User: The target is succinate dehydrogenase from Paracoccaceae: MLRVGIMIGFVALAGCGGGAVQQSAEDVARAAAKTVVNTAVQSQFPALNASMVTDCIIDNASLDEVLLISKDAVTASPTAQTIAMVSDIANRPGTIQCFADKGTALLAK

The starting nanobody, numbered sequentially along its chain, is: QVQLVESGGALVQPGGSLRLSCAASGFTSSKYVARWYRQAPGKEREWVAGMNSILGIISYEDSVKGRFTISRDDARNTVYLQMNSLKPEDTAVYYCNVILLREYWGQGTQVTVSS

In silico complex, binder last:
């Protein structure tokens, strides 16, 4: 029996209901991008809490950047292009502030 | 909630074919990332194939290119891995992985390729 009510094949009408469907597609892309960034953070900064670092990075990425990062989610490893993009986002003032706000929690694994 | 159940693993001779299925329940969506991994005894789990339906991207690990095909049937909410020209080196437990709002894993299905 198929569960009702959560039909992900939602009707997408540009300019009307598109926000809800766009946001759902955005949420999936963001989740995919997080798996990629977690991998990059774990490999480059193994002493840090990868999920907290990732959250700061993704929260400060544009939608276009999230979509580009999510391309690498089809594989197990981020490309060099994605690693460079993640590094760029990590150096943004908002991301640095996010790191500062978390303080020593970033060191807890 | 969301559950992934793999099936189709079997014992097969070299050169044979199998199709693995990953049946998803608890959601119906055309937007997700699906991946297949495998783990041979005594080895690290390795990525085999992936599909990002948001961007329309499919990719394969080099050793399976041309032999394996990832696909999906959204009406059945199922992801497939068609495996042709199987080799003893393909012997492993195969795991389905889906990223929707978070990452989900199946329990695995055993593929054994031997004479």
């Amino acid at each position: 029996m198929l569960r009702v009510g959560i039909m992900i094949g939602f009707v997408a009408l540009a300019g009307c209901g598109g926000g809800a469907v766009q946001q759902s597609a955005e949420d999936v892309a963001r989740a995919a991008a997080k798996t990629v960034v977690n991998t990059a953070v774990q490999s480059q900064f193994p002493a840090l809490n990868a999920s907290m670092v990732t959250d700061c990075i993704i929260d400060n990425a544009s939608l276009d950047e999230v979509l580009l990062i999510s391309k690498d989610a089809v594989t197990a490893s981020p490309t060099a292009q994605t690693i460079a993009m993640v590094s760029d986002i990590a150096n943004r003032p908002g991301t640095i502030q996010c790191f500062a706000d978390k303080g020593t929690a970033l060191l807890a694994k | 909630q969301v559950q992934l159940v793999e099936s189709g693993g079997a014992l097969v001779q070299p050169g044979g074919s199998l199709r693995l299925s990953c049946a998803a329940s608890g959601f119906t969506s055309s937007k997700y990332v699906a991946r297949w991994y495998r783990q041979a005894p005594g080895k690290e789990r390795e990525w085999v194939a992936g599909m990002n339906s948001i961007l329309g991207i499919i990719s394969y690990e080099d050793s399976v290119k041309g032999r394996f095909t990832i696909s999906r049937d959204d009406a059945r909410n199922t992801v497939y891995l068609q495996m042709n020209s199987l080799k003893p080196e393909d012997t492993a437990v195969y795991y389905c992985n889906v990223i929707l709002l978070r990452e989900y894993w199946g329990q695995g299905t055993q593929v054994t390729v031997s004479s």

Expert: All structures and binding changes here are computed predictions, not measurements.

User: Rate the nanobody mutant V33P with G50R as positive, negative or null for affinity.

Expert: Strongly negative, by prediction. Before the change, V33 in CDR1 rests against target A73, and G50 in CDR2 grazes target V74. The mutant cannot be placed reliably. Arginine may crowd a tight space, or proline may distort the backbone.

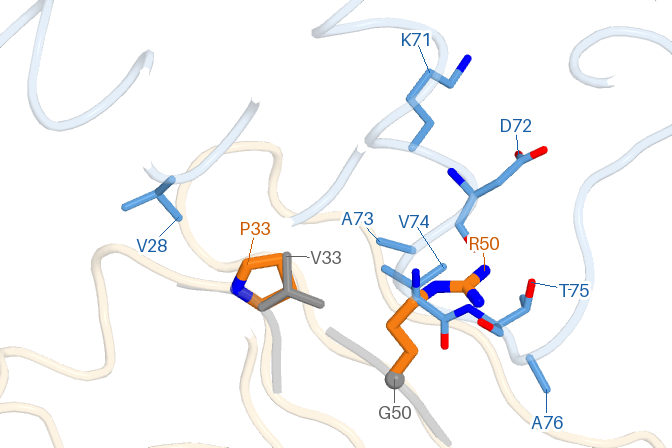
V33P and G50R on the earlier pose near target A73 and V74, with old side chains gray, new ones orange and target residues blue. In every panel, a dashed line is a polar contact in that particular model; some don't hold up in repeat predictions, and the text doesn't count them.

User: Following S53T and L100G, how does the binder compare with the running best?

Expert: It is predicted to bind better and becomes the running best. Position 53 in CDR2 makes no lasting contact either way. In CDR3, L100 brushes target D27, V28 and A31, while G100 brushes Q23, V28 and A31. These faint contacts do not explain the gain, though glycine may let the loop settle more comfortably.

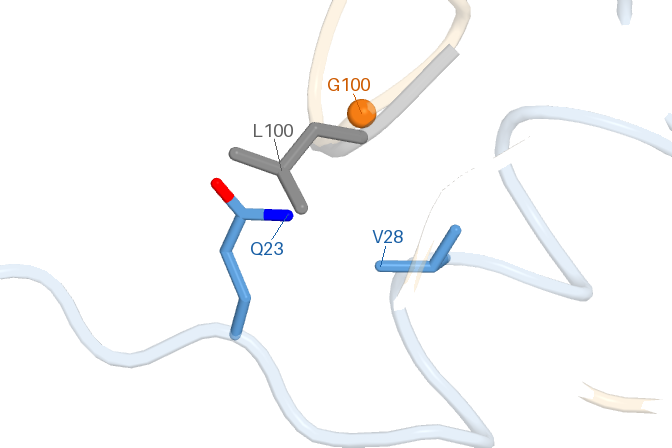
L100G beside target Q23 and V28.

User: Is S29D with N52I a help, a hindrance or neither?

Expert: A large predicted hindrance. N52 in CDR2 hydrogen-bonds to the backbone of target S70, and S29 in CDR1 skims target Q23. An isoleucine side chain cannot make that bond, but with no dependable pose for the mutant, the cause stays open.

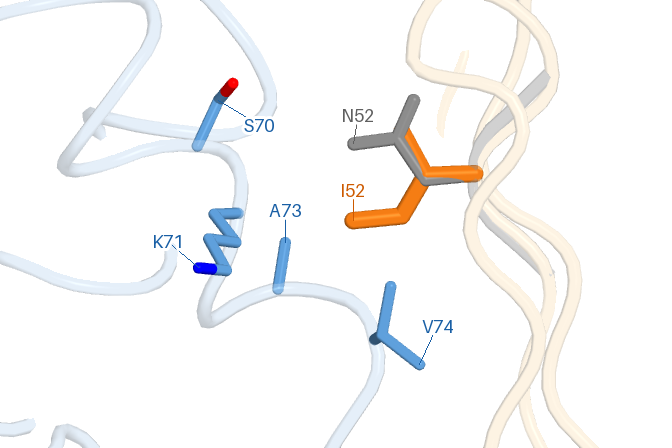
N52I on the earlier pose, near target S70, K71, A73 and V74.

User: If the running best acquires K31I and N52D, which way does binding move?

Expert: Sharply downward, in the prediction. K31 in CDR1 lies against target A25 and V28, and N52 bonds to target S70, but the mutant finds no convincing placement. Aspartate replaces a hydrogen-bond donor with a negative charge, which may sit poorly near backbone oxygens. K31I could also contribute.

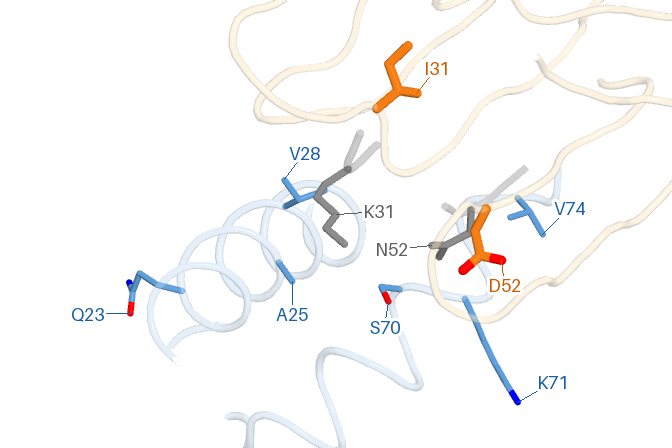
K31I and N52D with target A25, V28, S70 and K71.

User: Does K31R with N52W favor or disfavor binding?

Expert: Neither, as modelled, so the running best stays. R31 keeps target A25 but lets go of V28. W52 hydrogen-bonds to both the backbone and side chain of target S70 and presses against V28, A29, S70 and V74. Binder I54 trades target A29 for A25, and binder R35 loses its bond to the target T75 backbone. A large ring evidently fits, with gains and losses perhaps cancelling.

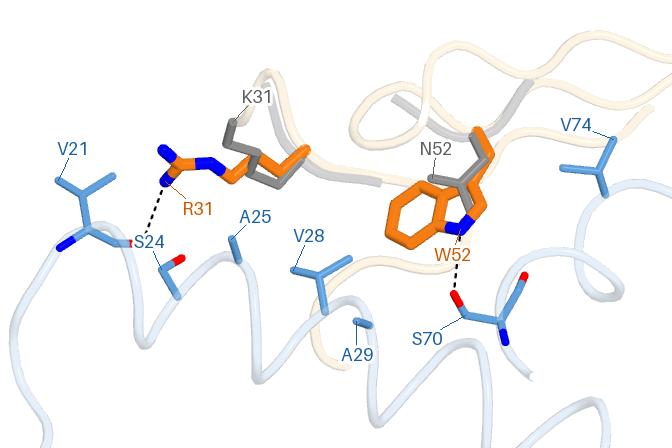
N52W and K31R among target A25, V28, A29, S70 and V74.

User: Is K31I with G100L likely to make the binder stickier?

Expert: No, it is predicted to be less sticky. I31 meets target A25 and V28 just as lysine does, and L100 only grazes target D27, V28 and A31, so the contacts explain little. The result fits a preference for glycine over leucine at 100, although neither swap between them comes alone.

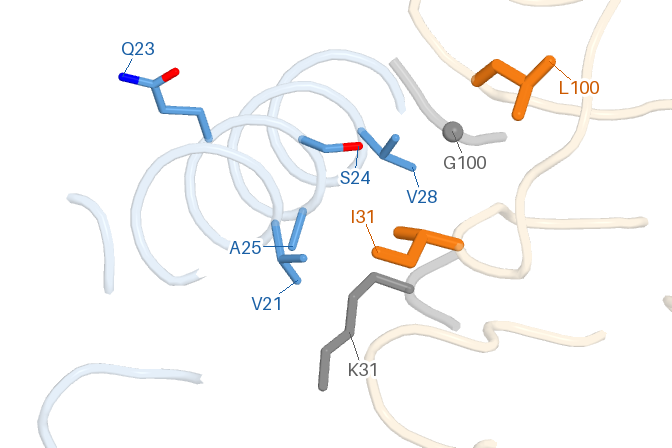
K31I and G100L near target Q23, A25 and V28.

User: How would you rate N52S with L55M for affinity?

Expert: Strongly positive in the prediction, and both substitutions join the running best. In CDR2, L55 leans on target K71, whereas M55 reaches both L67 and K71. S52 gives up the bond to target S70 and merely brushes V74, so that bond appears dispensable. Binder I54 gains target A25, while binder R35 loses its packing with target V74 and its bond to T75. Flexible methionine and smaller serine may seat the loop better, but their shares cannot be separated.

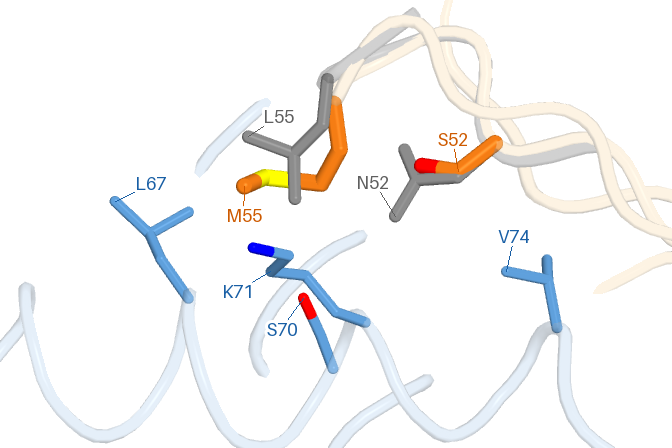
L55M and N52S near target L67, S70, K71 and V74, with the old binder laid onto the new pose.

User: After I54M and I58W, how does binding compare with the running best?

Expert: It is computed to be worse. I54 covers target A25, V28 and A29, and methionine drops A29. Position 58, also in CDR2, has no consistent contact in either form. Branched isoleucine may fit this small hydrophobic patch better, though an indirect effect of W58 is possible.

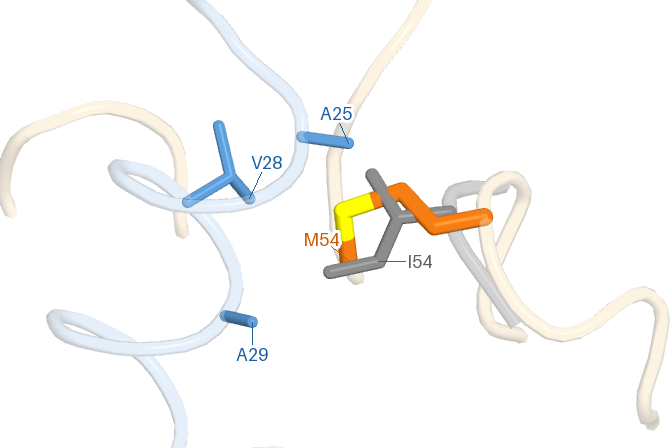
I54M against target A25, V28 and A29.

User: What is your verdict on I99H with E103T?

Expert: A major hindrance to predicted binding. I99 in CDR3 sits against target A31, A32 and T35. Histidine keeps these and adds hydrogen bonds to target T35 and the A31 backbone, while binder position 103 just grazes T35 either way. Binder V33 and L101 gain target V74 and V28 respectively, and binder I54 loses target A25. The added contacts do not explain the drop; burying a polar ring may cost more than its bonds repay.

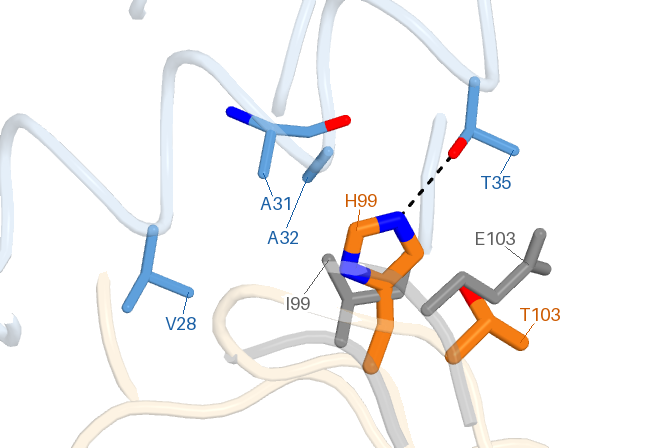
I99H and E103T with target V28, A31, A32 and T35.

User: Suppose the running best gains S29G and I57F. Where does binding go?

Expert: Downward, the prediction says. I57 in CDR2 spans target K71 and V74, but phenylalanine holds only K71. Binder position 29 goes from no regular contact to a light touch on target Q23. Losing the aliphatic fit against V74 is a plausible cause.

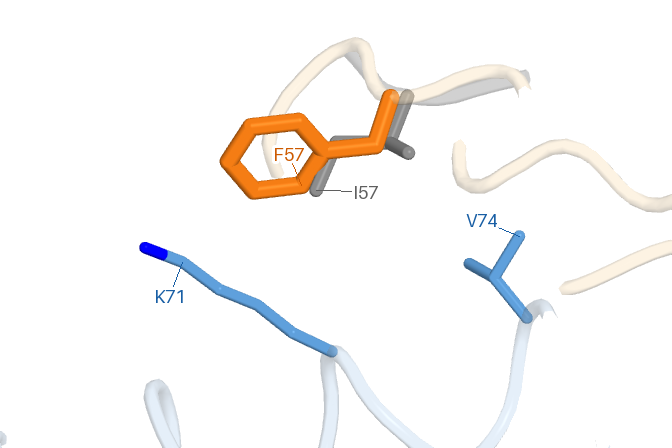
I57F beside target K71 and V74.

User: Comment on whether S29K with G100A favors binding.

Expert: It is predicted to make no real difference, and neither substitution is kept. Binder position 29 stays clear of the target. A100 skims target D27, V28 and A31 as glycine does, plus Q23. Both sites seem peripheral, with room for a methyl group at 100.

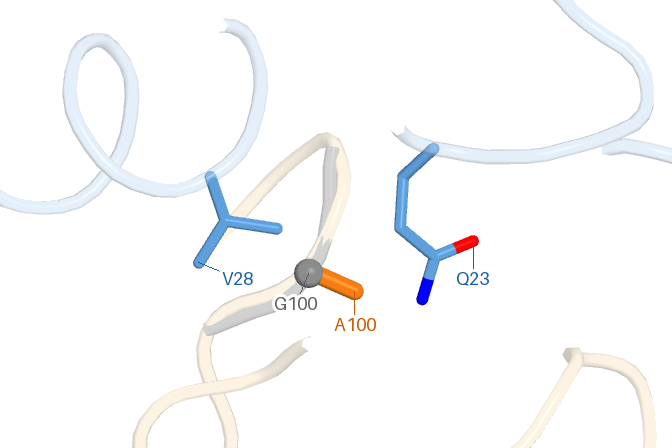
G100A near target Q23 and V28, with the old binder laid onto the new pose.

User: Would I54V with M55G make the binder stickier?

Expert: No, far less sticky by prediction. The shorter V54 keeps target A25 and V28 but misses A29, and G55 has no side chain to replace methionine against target L67 and K71. Binder R35 regains target V74, but that apparently cannot offset thinner packing on both helical patches.

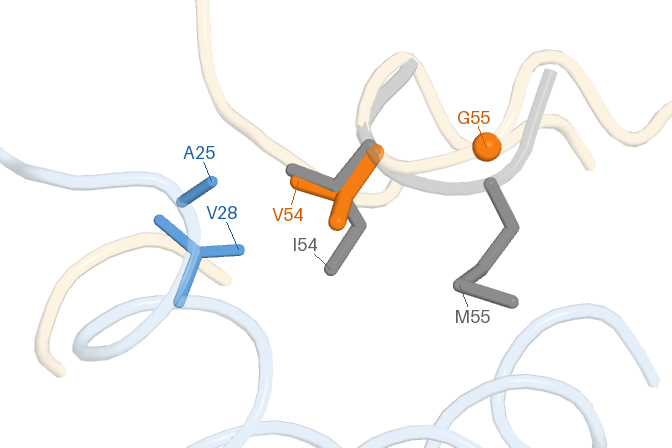
I54V and M55G with target A25 and V28, the old binder laid onto the new pose.

User: Is G56S with I57W positive, negative or null for affinity?

Expert: Negative, as computed. Binder position 56 stays off the target, and W57 retains target K71 and V74. Neighboring M55 loses target K71, although binder K31 and V33 pick up target V28 and V74 respectively. The bulky ring may displace methionine, or the CDR2 turn may prefer glycine.

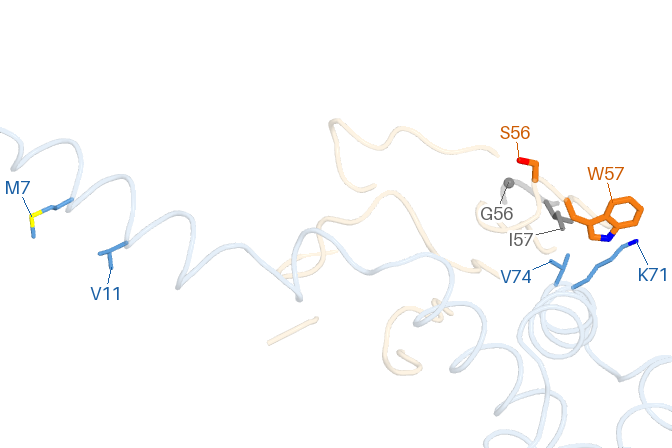
I57W and G56S with target M7, V11, K71 and V74.

User: With K31L and I54L, how does the binder measure up to the running best?

Expert: It is expected to bind worse. In the running best, K31 lies on target S24 and A25, and leucine preserves both. L54 holds target V28 and A29 but loses A25, while binder R35 picks up target V74. Since leucine and isoleucine are the same size, shape may matter at 54, though removing lysine's charge could count too.

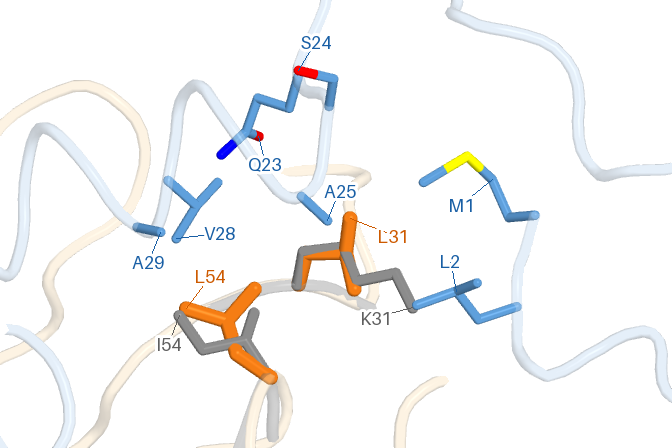
K31L and I54L near target S24, A25, V28 and A29, with the old binder laid onto the new pose.

User: Do G56R and L101I help, hinder or do neither?

Expert: They greatly hinder predicted binding. L101 in CDR3 rests on target D27, whereas I101 moves to target Q23, packing there and hydrogen-bonding through its own backbone. R56, like glycine, makes no stable contact. Leaving D27 may be costly, or arginine may strain the CDR2 turn.

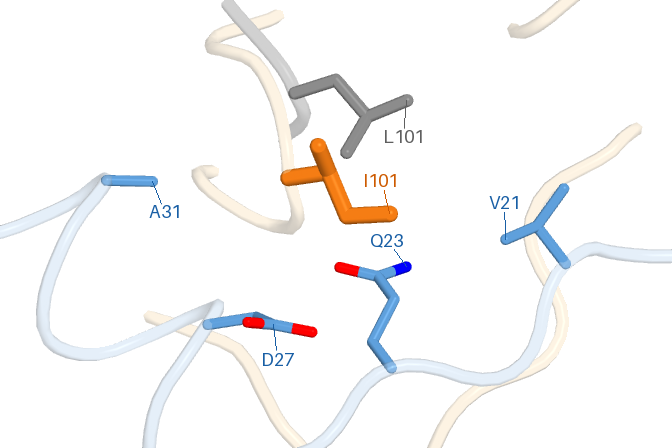
L101I among target V21, Q23, D27 and A31.

User: Which direction would binding take with Y32W and I99P?

Expert: Steeply downward, as modelled. Y32 in CDR1 only brushes target V28, while I99 covers target A31, A32 and T35. No trustworthy pose emerges for the mutant. Proline may bend CDR3 away from that helix, or tryptophan may be too large.

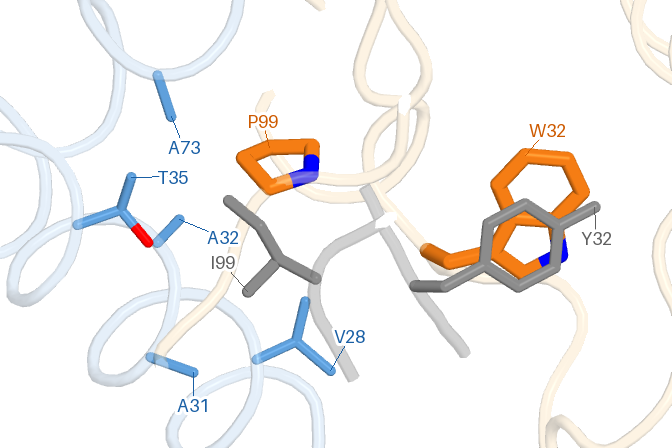
I99P and Y32W with target V28, A31, A32 and T35.

User: Are K31I and I58T likely to give a stickier binder?

Expert: No, the prediction is for a much less sticky one. I31 loses lysine's contacts with target S24 and A25, and binder position 58 remains out of contact. The nanobody shifts: its I54 leaves target A25, V28 and A29, and its Y32 settles on target V28, A29 and A32. That rearrangement plausibly explains the loss, but either substitution could trigger it.

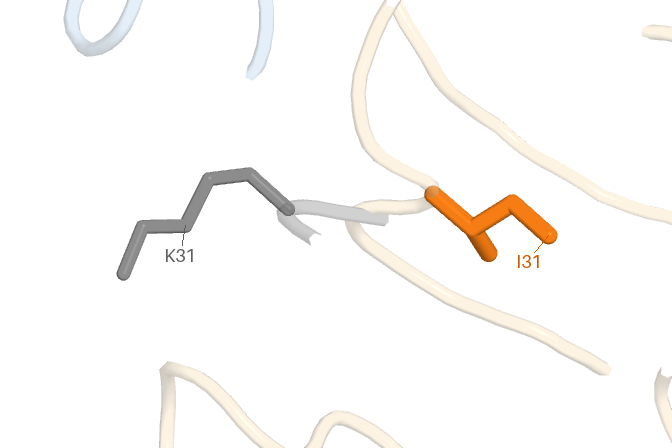
K31I, with the old binder laid onto the new pose.

User: Which design comes out best overall?

Expert: The one carrying N52S, S53T, L55M and L100G, which has a confidently modelled interface and is predicted to bind far better than the start: QVQLVESGGALVQPGGSLRLSCAASGFTSSKYVARWYRQAPGKEREWVAGMSTIMGIISYEDSVKGRFTISRDDARNTVYLQMNSLKPEDTAVYYCNVIGLREYWGQGTQVTVSS

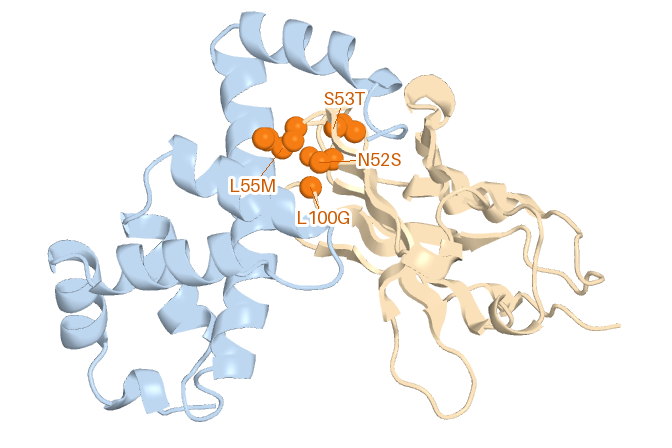
The whole final complex, with the target pale blue, the binder pale orange and side chains that differ from the start as orange spheres.

User: What does this target want from a binder?

Expert: The predictions favor well-fitted aliphatic side chains against two helical stretches. On one, binder I54 covers target A25, V28 and A29, I99 covers target A31, A32 and T35, L101 meets target D27, and K31 meets target S24 and A25. On the other, binder M55 lies on target L67 and K71, and I57 on target K71 and V74. Nearby, framework W47 rests on target V74, T75 and A76, while binder R35 and S59 hydrogen-bond to the backbones of target A73 and V74 respectively.

They also favor serine at binder position 52, a small residue at 100, a long basic one at 31, and keeping glycine at 50 and 56. They disfavor reshaping I54 or L101, stripping the side chain from 55, aromatics at 57, isoleucine or aspartate at 52, histidine at 99, and proline at 33 or 99. Because the substitutions come in pairs, each preference is an inference, but snug hydrophobic packing appears to count for more than extra hydrogen bonds.